The target is a type III secretion system chaperone from Chromobacterium.

Target sequence: MQTQHLLEQFAAGIGIPGARFDHDGLCQLTIDGDFDVAIRQDSDDTLTLIGVVARDLPRDLSPAIQAELLADALNPLKRQAPGLGIEAQTRSLLLYWTLEVTRSSLPDFHDRFSLLIESMRDWRMRLSRHGDDQPQPSPHHNLA

Starting minibinder: MKSAEELAKEELRKIFEKYLEEYIRELREAGIDDNLEEIKEEYREFGEDMIEEAWENLKEVFES

Here is the predicted structure of the unmutated complex.
Amino acid sequence: MQTQHLLEQFAAGIGIPGARFDHDGLCQLTIDGDFDVAIRQDSDDTLTLIGVVARDLPRDLSPAIQAELLADALNPLKRQAPGLGIEAQTRSLLLYWTLEVTRSSLPDFHDRFSLLIESMRDWRMRLSRHGDDQPQPSPHHNLA
Amino acid sequence: MKSAEELAKEELRKIFEKYLEEYIRELREAGIDDNLEEIKEEYREFGEDMIEEAWENLKEVFES
Repeated sequence: MQTQHLLEQFAAGIGIPGARFDHDGLCQLTIDGDFDVAIRQDSDDTLTLIGVVARDLPRDLSPAIQAELLADALNPLKRQAPGLGIEAQTRSLLLYWTLEVTRSSLPDFHDRFSLLIESMRDWRMRLSRHGDDQPQPSPHHNLA
Repeated sequence: MKSAEELAKEELRKIFEKYLEEYIRELREAGIDDNLEEIKEEYREFGEDMIEEAWENLKEVFES
């Protein structure tokens, strides 16, 4: 209930009124037509923002990107930076924040969301610089 | 002979130690100099848990 109320206030404030958690406890958003963000209801008073930076990461991800993933992997210790992880089934790079609603104001939620988007943009630039933003290539794509 | 996990965790420990040095420096600059060695030890214990979690979150792109 409290997480649903916060979601409704936030969504109205950013111009997407009517955002709701679905039957799986997810609210799927696309920001600026480009940034896929899911908001997951973990409990009545805890939610997690999840930004999908990229899908189908190459199986031979460049060593430079592997090093940058490690360099940022402990970002939660610095605060003001989202966590990161790889979703194995889709090979997606995800950024995330977990919030307790009772300890977060609406402006704090908005700031975390904005930082998530900025971090997603930054990671997309890093992936692009190293050529790792392309879908997993098919070795026999042209032989079909 | 080091595994991808061992290599990654070695790098994560270097990064963690850098953050610990920064944290201790910030405490000293704020005038906090009591119990710094105890604070370091507690932070290192926390750091090992964080390193394990970081590896689990990333291992898919380091293991074939």

All structures and binding outcomes here are computed predictions, untested by experiment.

## Round 1: Phe16 and Tyr19

The p.Phe16Leu + p.Tyr19Phe variant showed better predicted binding and became the current lead. Binder Phe16 had rested on target Leu77, whereas the smaller leucine only grazed Leu74 and Leu77. Binder residue 19, now without its hydroxyl, left Leu77 but stayed against target Leu74 and Lys78.

Elsewhere, binder Glu22 gained a salt bridge to target Lys78, and binder Ile51 reached target Leu74. The helices may have settled more snugly, though neither edit could be credited alone.

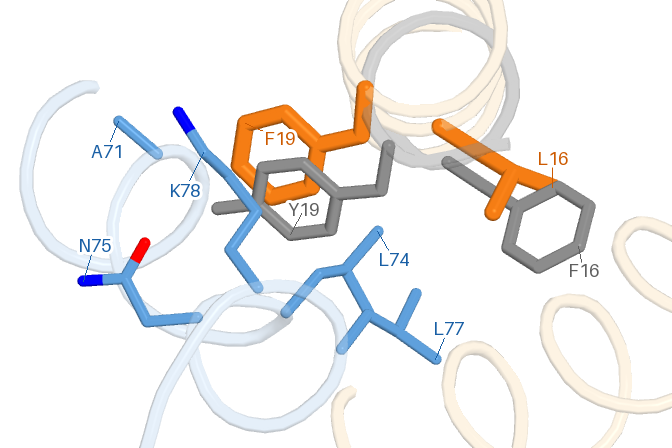
Binder edits p.Phe16Leu + p.Tyr19Phe near target Leu74, Leu77 and Lys78, with old side chains gray, new ones orange and target residues blue. Dashes in these pictures mark polar contacts in a single prediction; a bond that most other predictions lack is treated as absent in the text.

## Round 2: Ile15 and Tyr43

Owing to p.Ile15Pro + p.Tyr43Glu, the modelled complex weakened sharply. Binder Ile15 had covered target Ala71 and Leu74, while binder Tyr43 just brushed target Leu77. The variant could not be placed reliably. Proline lacks the backbone NH that a helix needs for hydrogen bonding, so it may have distorted the first helix.

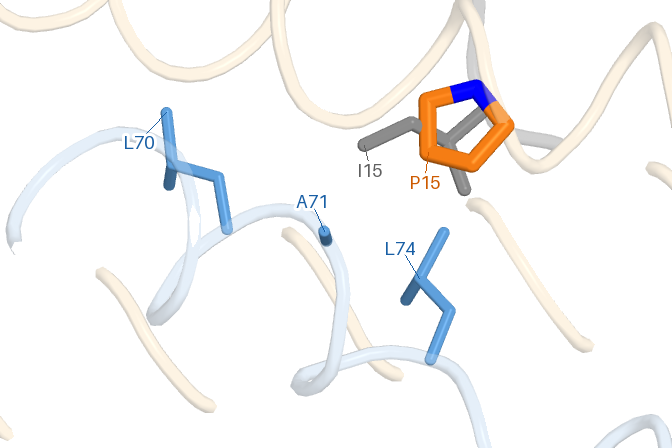
Edit p.Ile15Pro, overlaid on the earlier pose, near target Leu70, Ala71 and Leu74.

## Round 3: Ala8 and Glu60

Adding p.Ala8Ile + p.Glu60Phe to the binder was predicted to make binding much weaker. Binder residue 8 still touched target Leu70, and the new phenylalanine kept glutamate's contacts with target Ile86 and Ala88 while adding Arg91. However, binder Leu58 left target Ile86, and binder Val61 lost its backbone hydrogen bond to target Gln66. The added bulk may have shifted the end of the second helix.

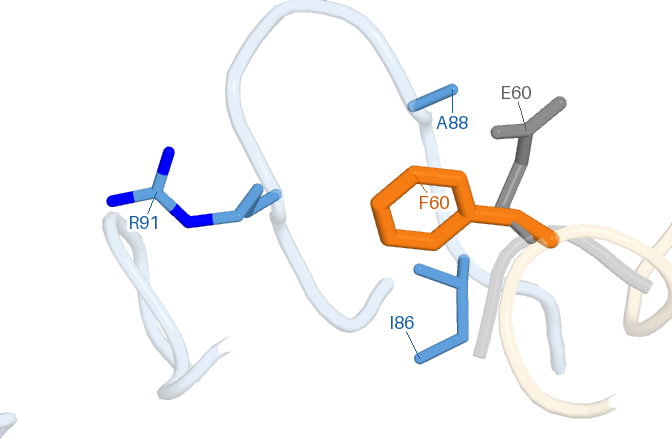
Edit p.Glu60Phe beside target Ile86, Ala88 and Arg91.

## Round 4: Glu22 and Asn57

For p.Glu22Tyr + p.Asn57Trp, the computed binding verdict was strongly unfavorable. No dependable pose emerged, but tyrosine could not have replaced binder Glu22's salt bridge to target Lys78. Binder Asn57 had hydrogen bonded to target Tyr96 and, backbone to backbone, to Ile86. Tryptophan may have been too large for so close an approach.

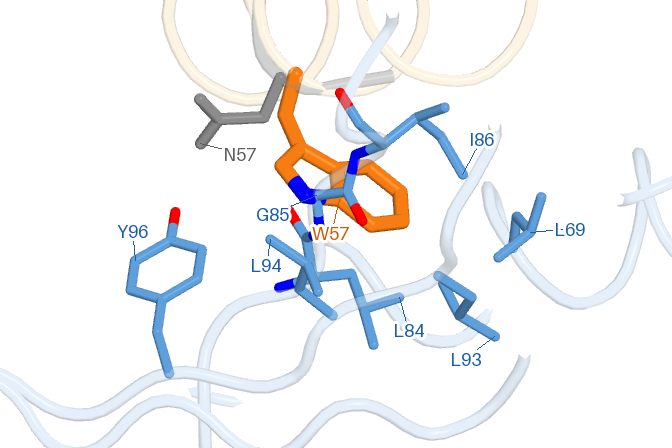
Edit p.Asn57Trp, overlaid on the earlier pose, near target Leu84, Gly85, Ile86 and Tyr96.

## Round 5: Glu11 and Leu12

Relative to the current lead, p.Glu11Pro + p.Leu12Phe seemed to strongly disfavor complex formation in the prediction. Both original binder residues had lain against target Leu70, with the leucine also reaching Leu74. The variant's position was uncertain. A proline inside the helix, a ring crowding the target's leucines, or both could have been responsible.

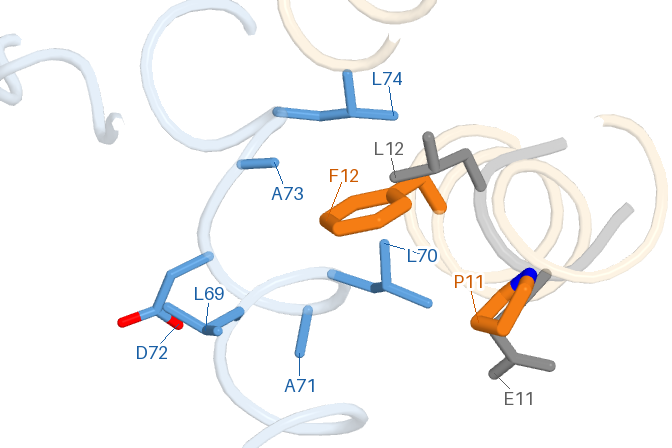
Edits p.Glu11Pro + p.Leu12Phe, overlaid on the earlier pose, near target Leu70, Ala73 and Leu74.

## Round 6: Ala8 and Tyr43

The p.Ala8Glu + p.Tyr43Phe variant showed far poorer predicted binding, with no trustworthy placement. Binder Ala8 had pressed its methyl group against target Leu70, an oily surface that plausibly suited a charge poorly. Binder Tyr43, only skimming target Leu77, lost just a hydroxyl, but its part could not be excluded.

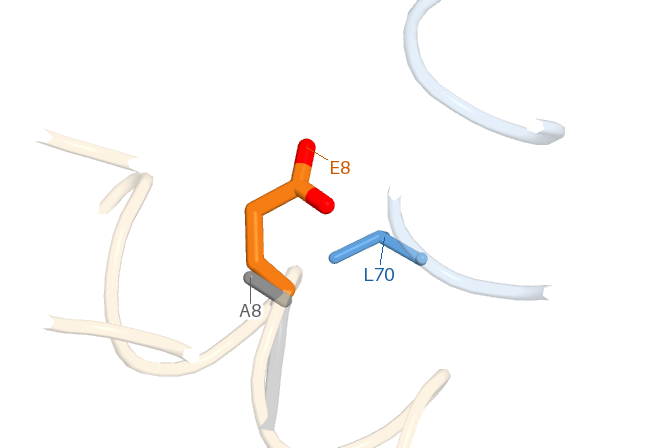
Edit p.Ala8Glu, overlaid on the earlier pose, beside target Leu70.

## Round 7: Ala8 and Leu16

With p.Ala8Gly + p.Leu16Ile, the predicted complex weakened greatly. Glycine nearly abandoned target Leu70. Binder Ile16 met target Leu74 more fully than leucine had, but binder Ile51 lost that contact.

Binder Phe19 reached target Leu77, and binder Glu60 gained a backbone hydrogen bond to target Arg91, yet these did not compensate. Glycine's flexibility and missing methyl group may have cost more.

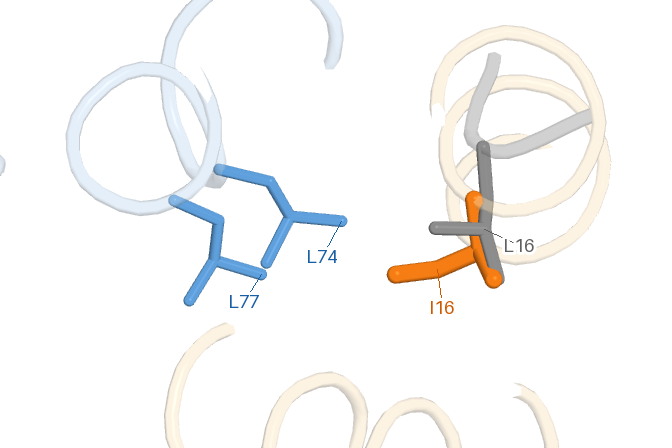
Edit p.Leu16Ile beside target Leu74 and Leu77.

## Round 8: Phe19 and Glu22

Introducing p.Phe19Asp + p.Glu22Asp was expected to make binding far weaker. Binder Asp19 took over the salt bridge to target Lys78, while the shortened residue 22 no longer held any lasting contact. The charge pairing thus survived, but the phenyl ring's packing against target Leu74 and Lys78 disappeared, which was probably the greater loss.

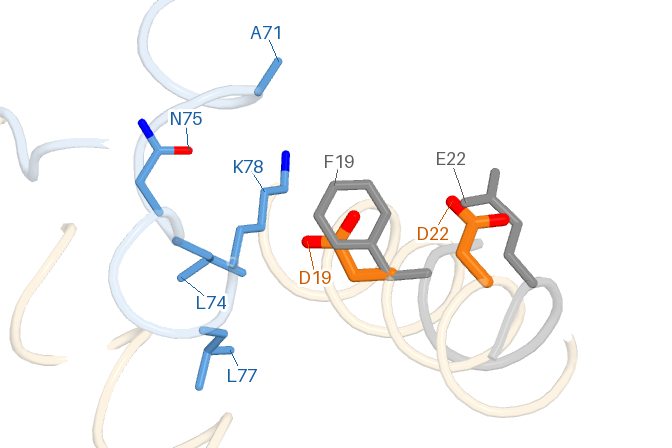
Edits p.Phe19Asp + p.Glu22Asp near target Leu74, Leu77 and Lys78.

## Round 9: Phe46 and Glu60

For p.Phe46Lys + p.Glu60Pro, the predicted binding verdict was favorable, and both edits joined the current lead. Binder Lys46 leaned on target Leu77 as phenylalanine had, presumably through its long carbon chain. Binder Pro60 stayed against target Ile86 and Ala88 and added a backbone hydrogen bond to Arg91, while binder Met50 reached target Leu74.

Near the end of a helix, proline has little to disrupt and may have steadied the backbone, although its effect was not isolated.

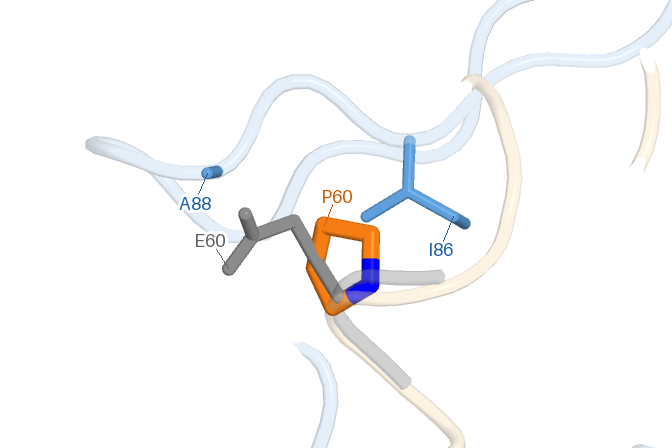
Edit p.Glu60Pro beside target Ile86 and Ala88.

## Round 10: Leu12 and Ile51

Compared with the current lead, p.Leu12Phe + p.Ile51Arg was predicted to strongly disfavor complex formation. Both original binder residues had touched target Leu74, and the variant found no convincing pose. Arginine may have brought charge into a nonpolar cluster. Binder Phe12 also drew suspicion, having now fared badly with two different partners.

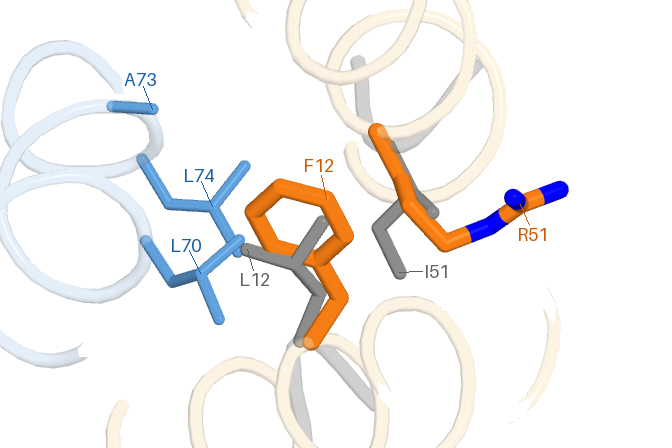
Edits p.Leu12Phe + p.Ile51Arg near target Leu70, Ala73 and Leu74.

## Round 11: Leu58 and Phe62

The p.Leu58Met + p.Phe62Leu variant showed poorer computed binding. Binder Leu58 had nestled among target Leu69, Leu84 and Ile86. Methionine kept Leu69 but traded the two strand residues for Leu70 and Ala73 on the target's helix.

Binder Leu62 retained target Gln66 but lost the ring's reach to Leu70, and binder Val61's hydrogen bond to Gln66 vanished. Similar greasiness apparently could not substitute for shape.

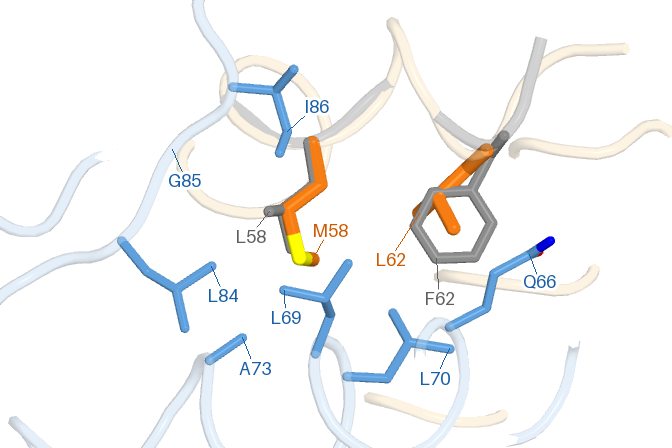
Edits p.Leu58Met + p.Phe62Leu among target Gln66, Leu69, Leu70, Leu84 and Ile86.

## Round 12: Ile15 and Phe19

Owing to p.Ile15Met + p.Phe19Glu, the modelled complex became much weaker. Binder residue 15 moved from target Leu74 to Leu70 and Ala71. Binder Glu19 also left Leu74, and its salt bridge to target Lys78 merely replaced that of binder Glu22.

Binder Met50 and Leu58 lost target Leu74 and Ile86, respectively. As in round 8, uncovering Leu74 looked like the main cost.

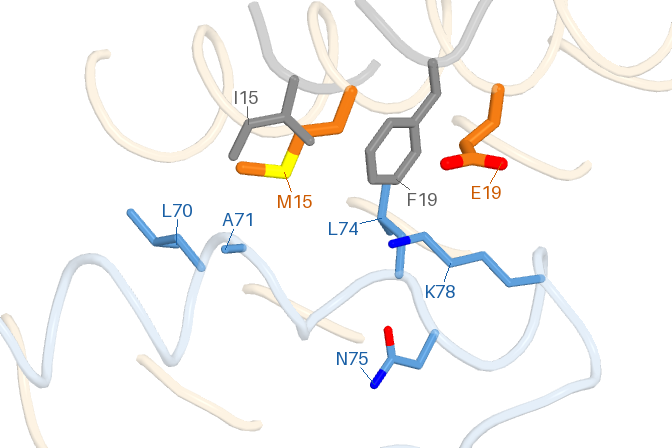
Edits p.Ile15Met + p.Phe19Glu near target Leu70, Ala71, Leu74 and Lys78.

## Round 13: Leu12 and Met50

Adding p.Leu12Ile + p.Met50Arg was predicted to loosen binding greatly. Binder Ile12 kept target Leu70 and Leu74 and added Ala73, and binder Ile15 picked up target Ala71. But where binder Met50 had spanned target Leu74, Pro76 and Leu77, arginine held only Leu77.

Binder Lys46 also lost target Leu77, and binder Val61 its hydrogen bond to target Gln66. Arginine's charged tip was plausibly a poor match for this hydrophobic patch.

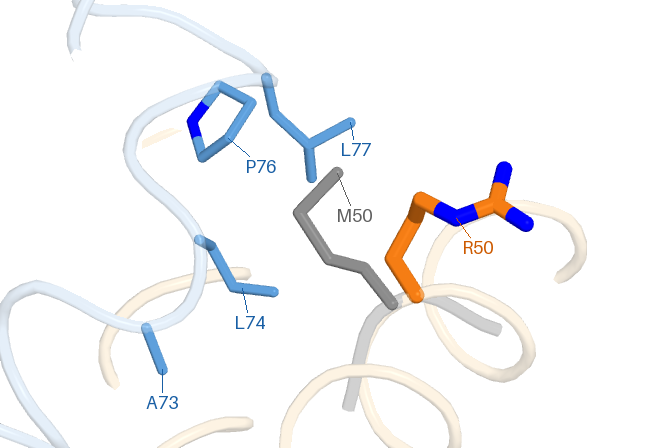
Edit p.Met50Arg beside target Leu74, Pro76 and Leu77.

## Round 14: Leu12 and Ala54

On p.Leu12Trp + p.Ala54Met, the computed binding verdict was heavily unfavorable. Binder Leu12 had fitted against target Leu70 and Leu74, and binder Ala54 had lightly touched target Ala73. Both edits added bulk and may have held the proteins apart, but there was no reliable structure to confirm it.

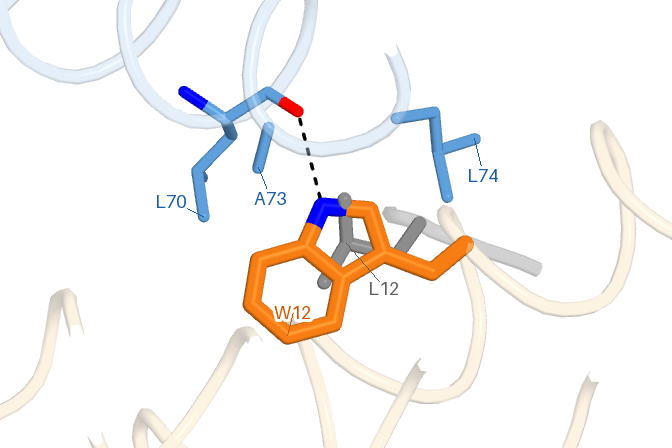
Edit p.Leu12Trp near target Leu70, Ala73 and Leu74.

## Round 15: Lys46 and Ile51

Relative to the current lead, p.Lys46Arg + p.Ile51Leu seemed to leave predicted complex formation about the same, and was not kept. Binder Arg46 preserved the contact with target Leu77, while binder Leu51 had a fainter hold on target Leu74 than isoleucine had. Binder Ile15 gained target Ala71, and binder Leu58 lost target Ile86. These small shifts may have cancelled out.

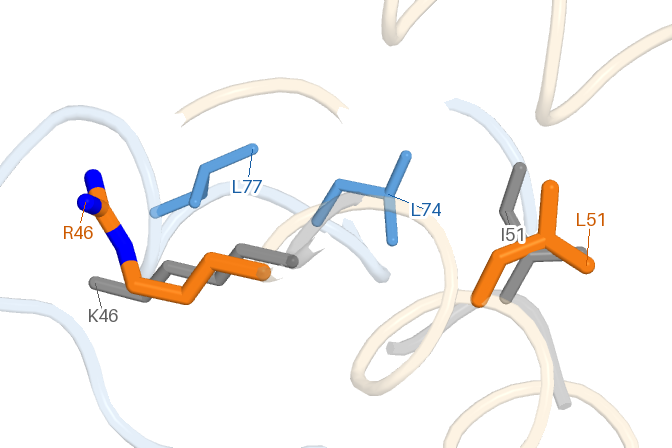
Edits p.Lys46Arg + p.Ile51Leu beside target Leu74 and Leu77.

## Round 16: Ile15 and Glu41

The p.Ile15Val + p.Glu41Arg variant showed better predicted binding and became the current lead. Binder Val15, one carbon smaller than isoleucine, still sat against target Leu74. Binder residue 41 reversed its charge but had no persistent target contact before or after. The contacts did not explain the gain.

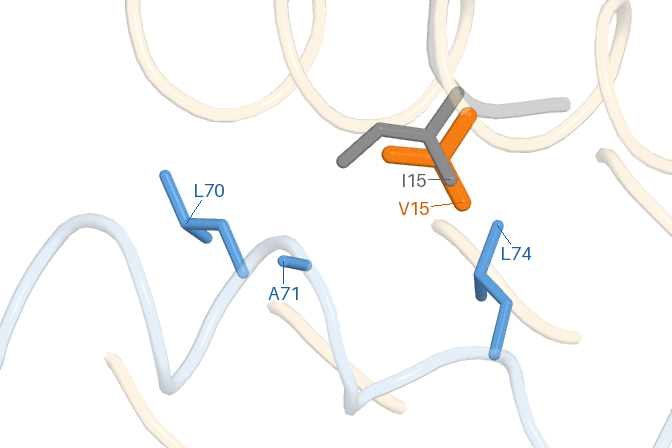
Edit p.Ile15Val near target Leu70, Ala71 and Leu74.

## What this target wants

The best design combined p.Phe16Leu + p.Tyr19Phe, p.Phe46Lys + p.Glu60Pro, and p.Ile15Val + p.Glu41Arg. Its interface was modelled with confidence, and its predicted binding was far better than the starting design's.

Final minibinder: MKSAEELAKEELRKVLEKFLEEYIRELREAGIDDNLEEIKREYREKGEDMIEEAWENLKPVFES

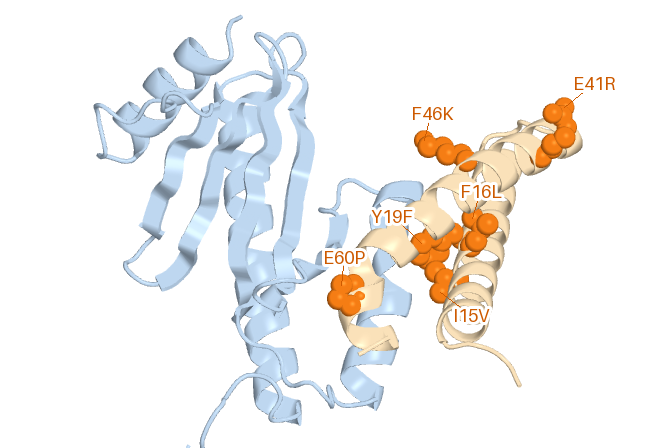
The final complex, with the target pale blue, the binder pale orange and side chains changed from the start as orange spheres.

The predictions favor well-fitted hydrophobic cover over target Leu70, Leu74 and Leu77. On the binder's first helix, that means a small Ala8, aliphatic Leu12 and Val15, and aromatic Phe19, with Glu11 alongside target Leu70 and Glu22 long enough to pair with target Lys78. On the second helix, nonpolar Met50 and Ile51 complete the cover, while position 46 accepts a long, positively charged side chain.

Near the binder's C terminus, they favor Asn57 hydrogen bonding to target Ile86 and Tyr96, Leu58 against target Leu69 and Leu84, and a compact Pro60 beside target Ile86 and Ala88. Binder Val61 and Phe62 add nonpolar contacts with target Leu61 and Leu70, respectively, and the valine's backbone bonds to target Gln66.

Because edits came in pairs, each of these preferences is an inference. With that caution, the predictions argue against proline or glycine within the binder's first helix, large rings at 12 or 57, acids at 8 or 19, arginine at 50 or 51, and giving up cover on target Leu74 for a salt bridge.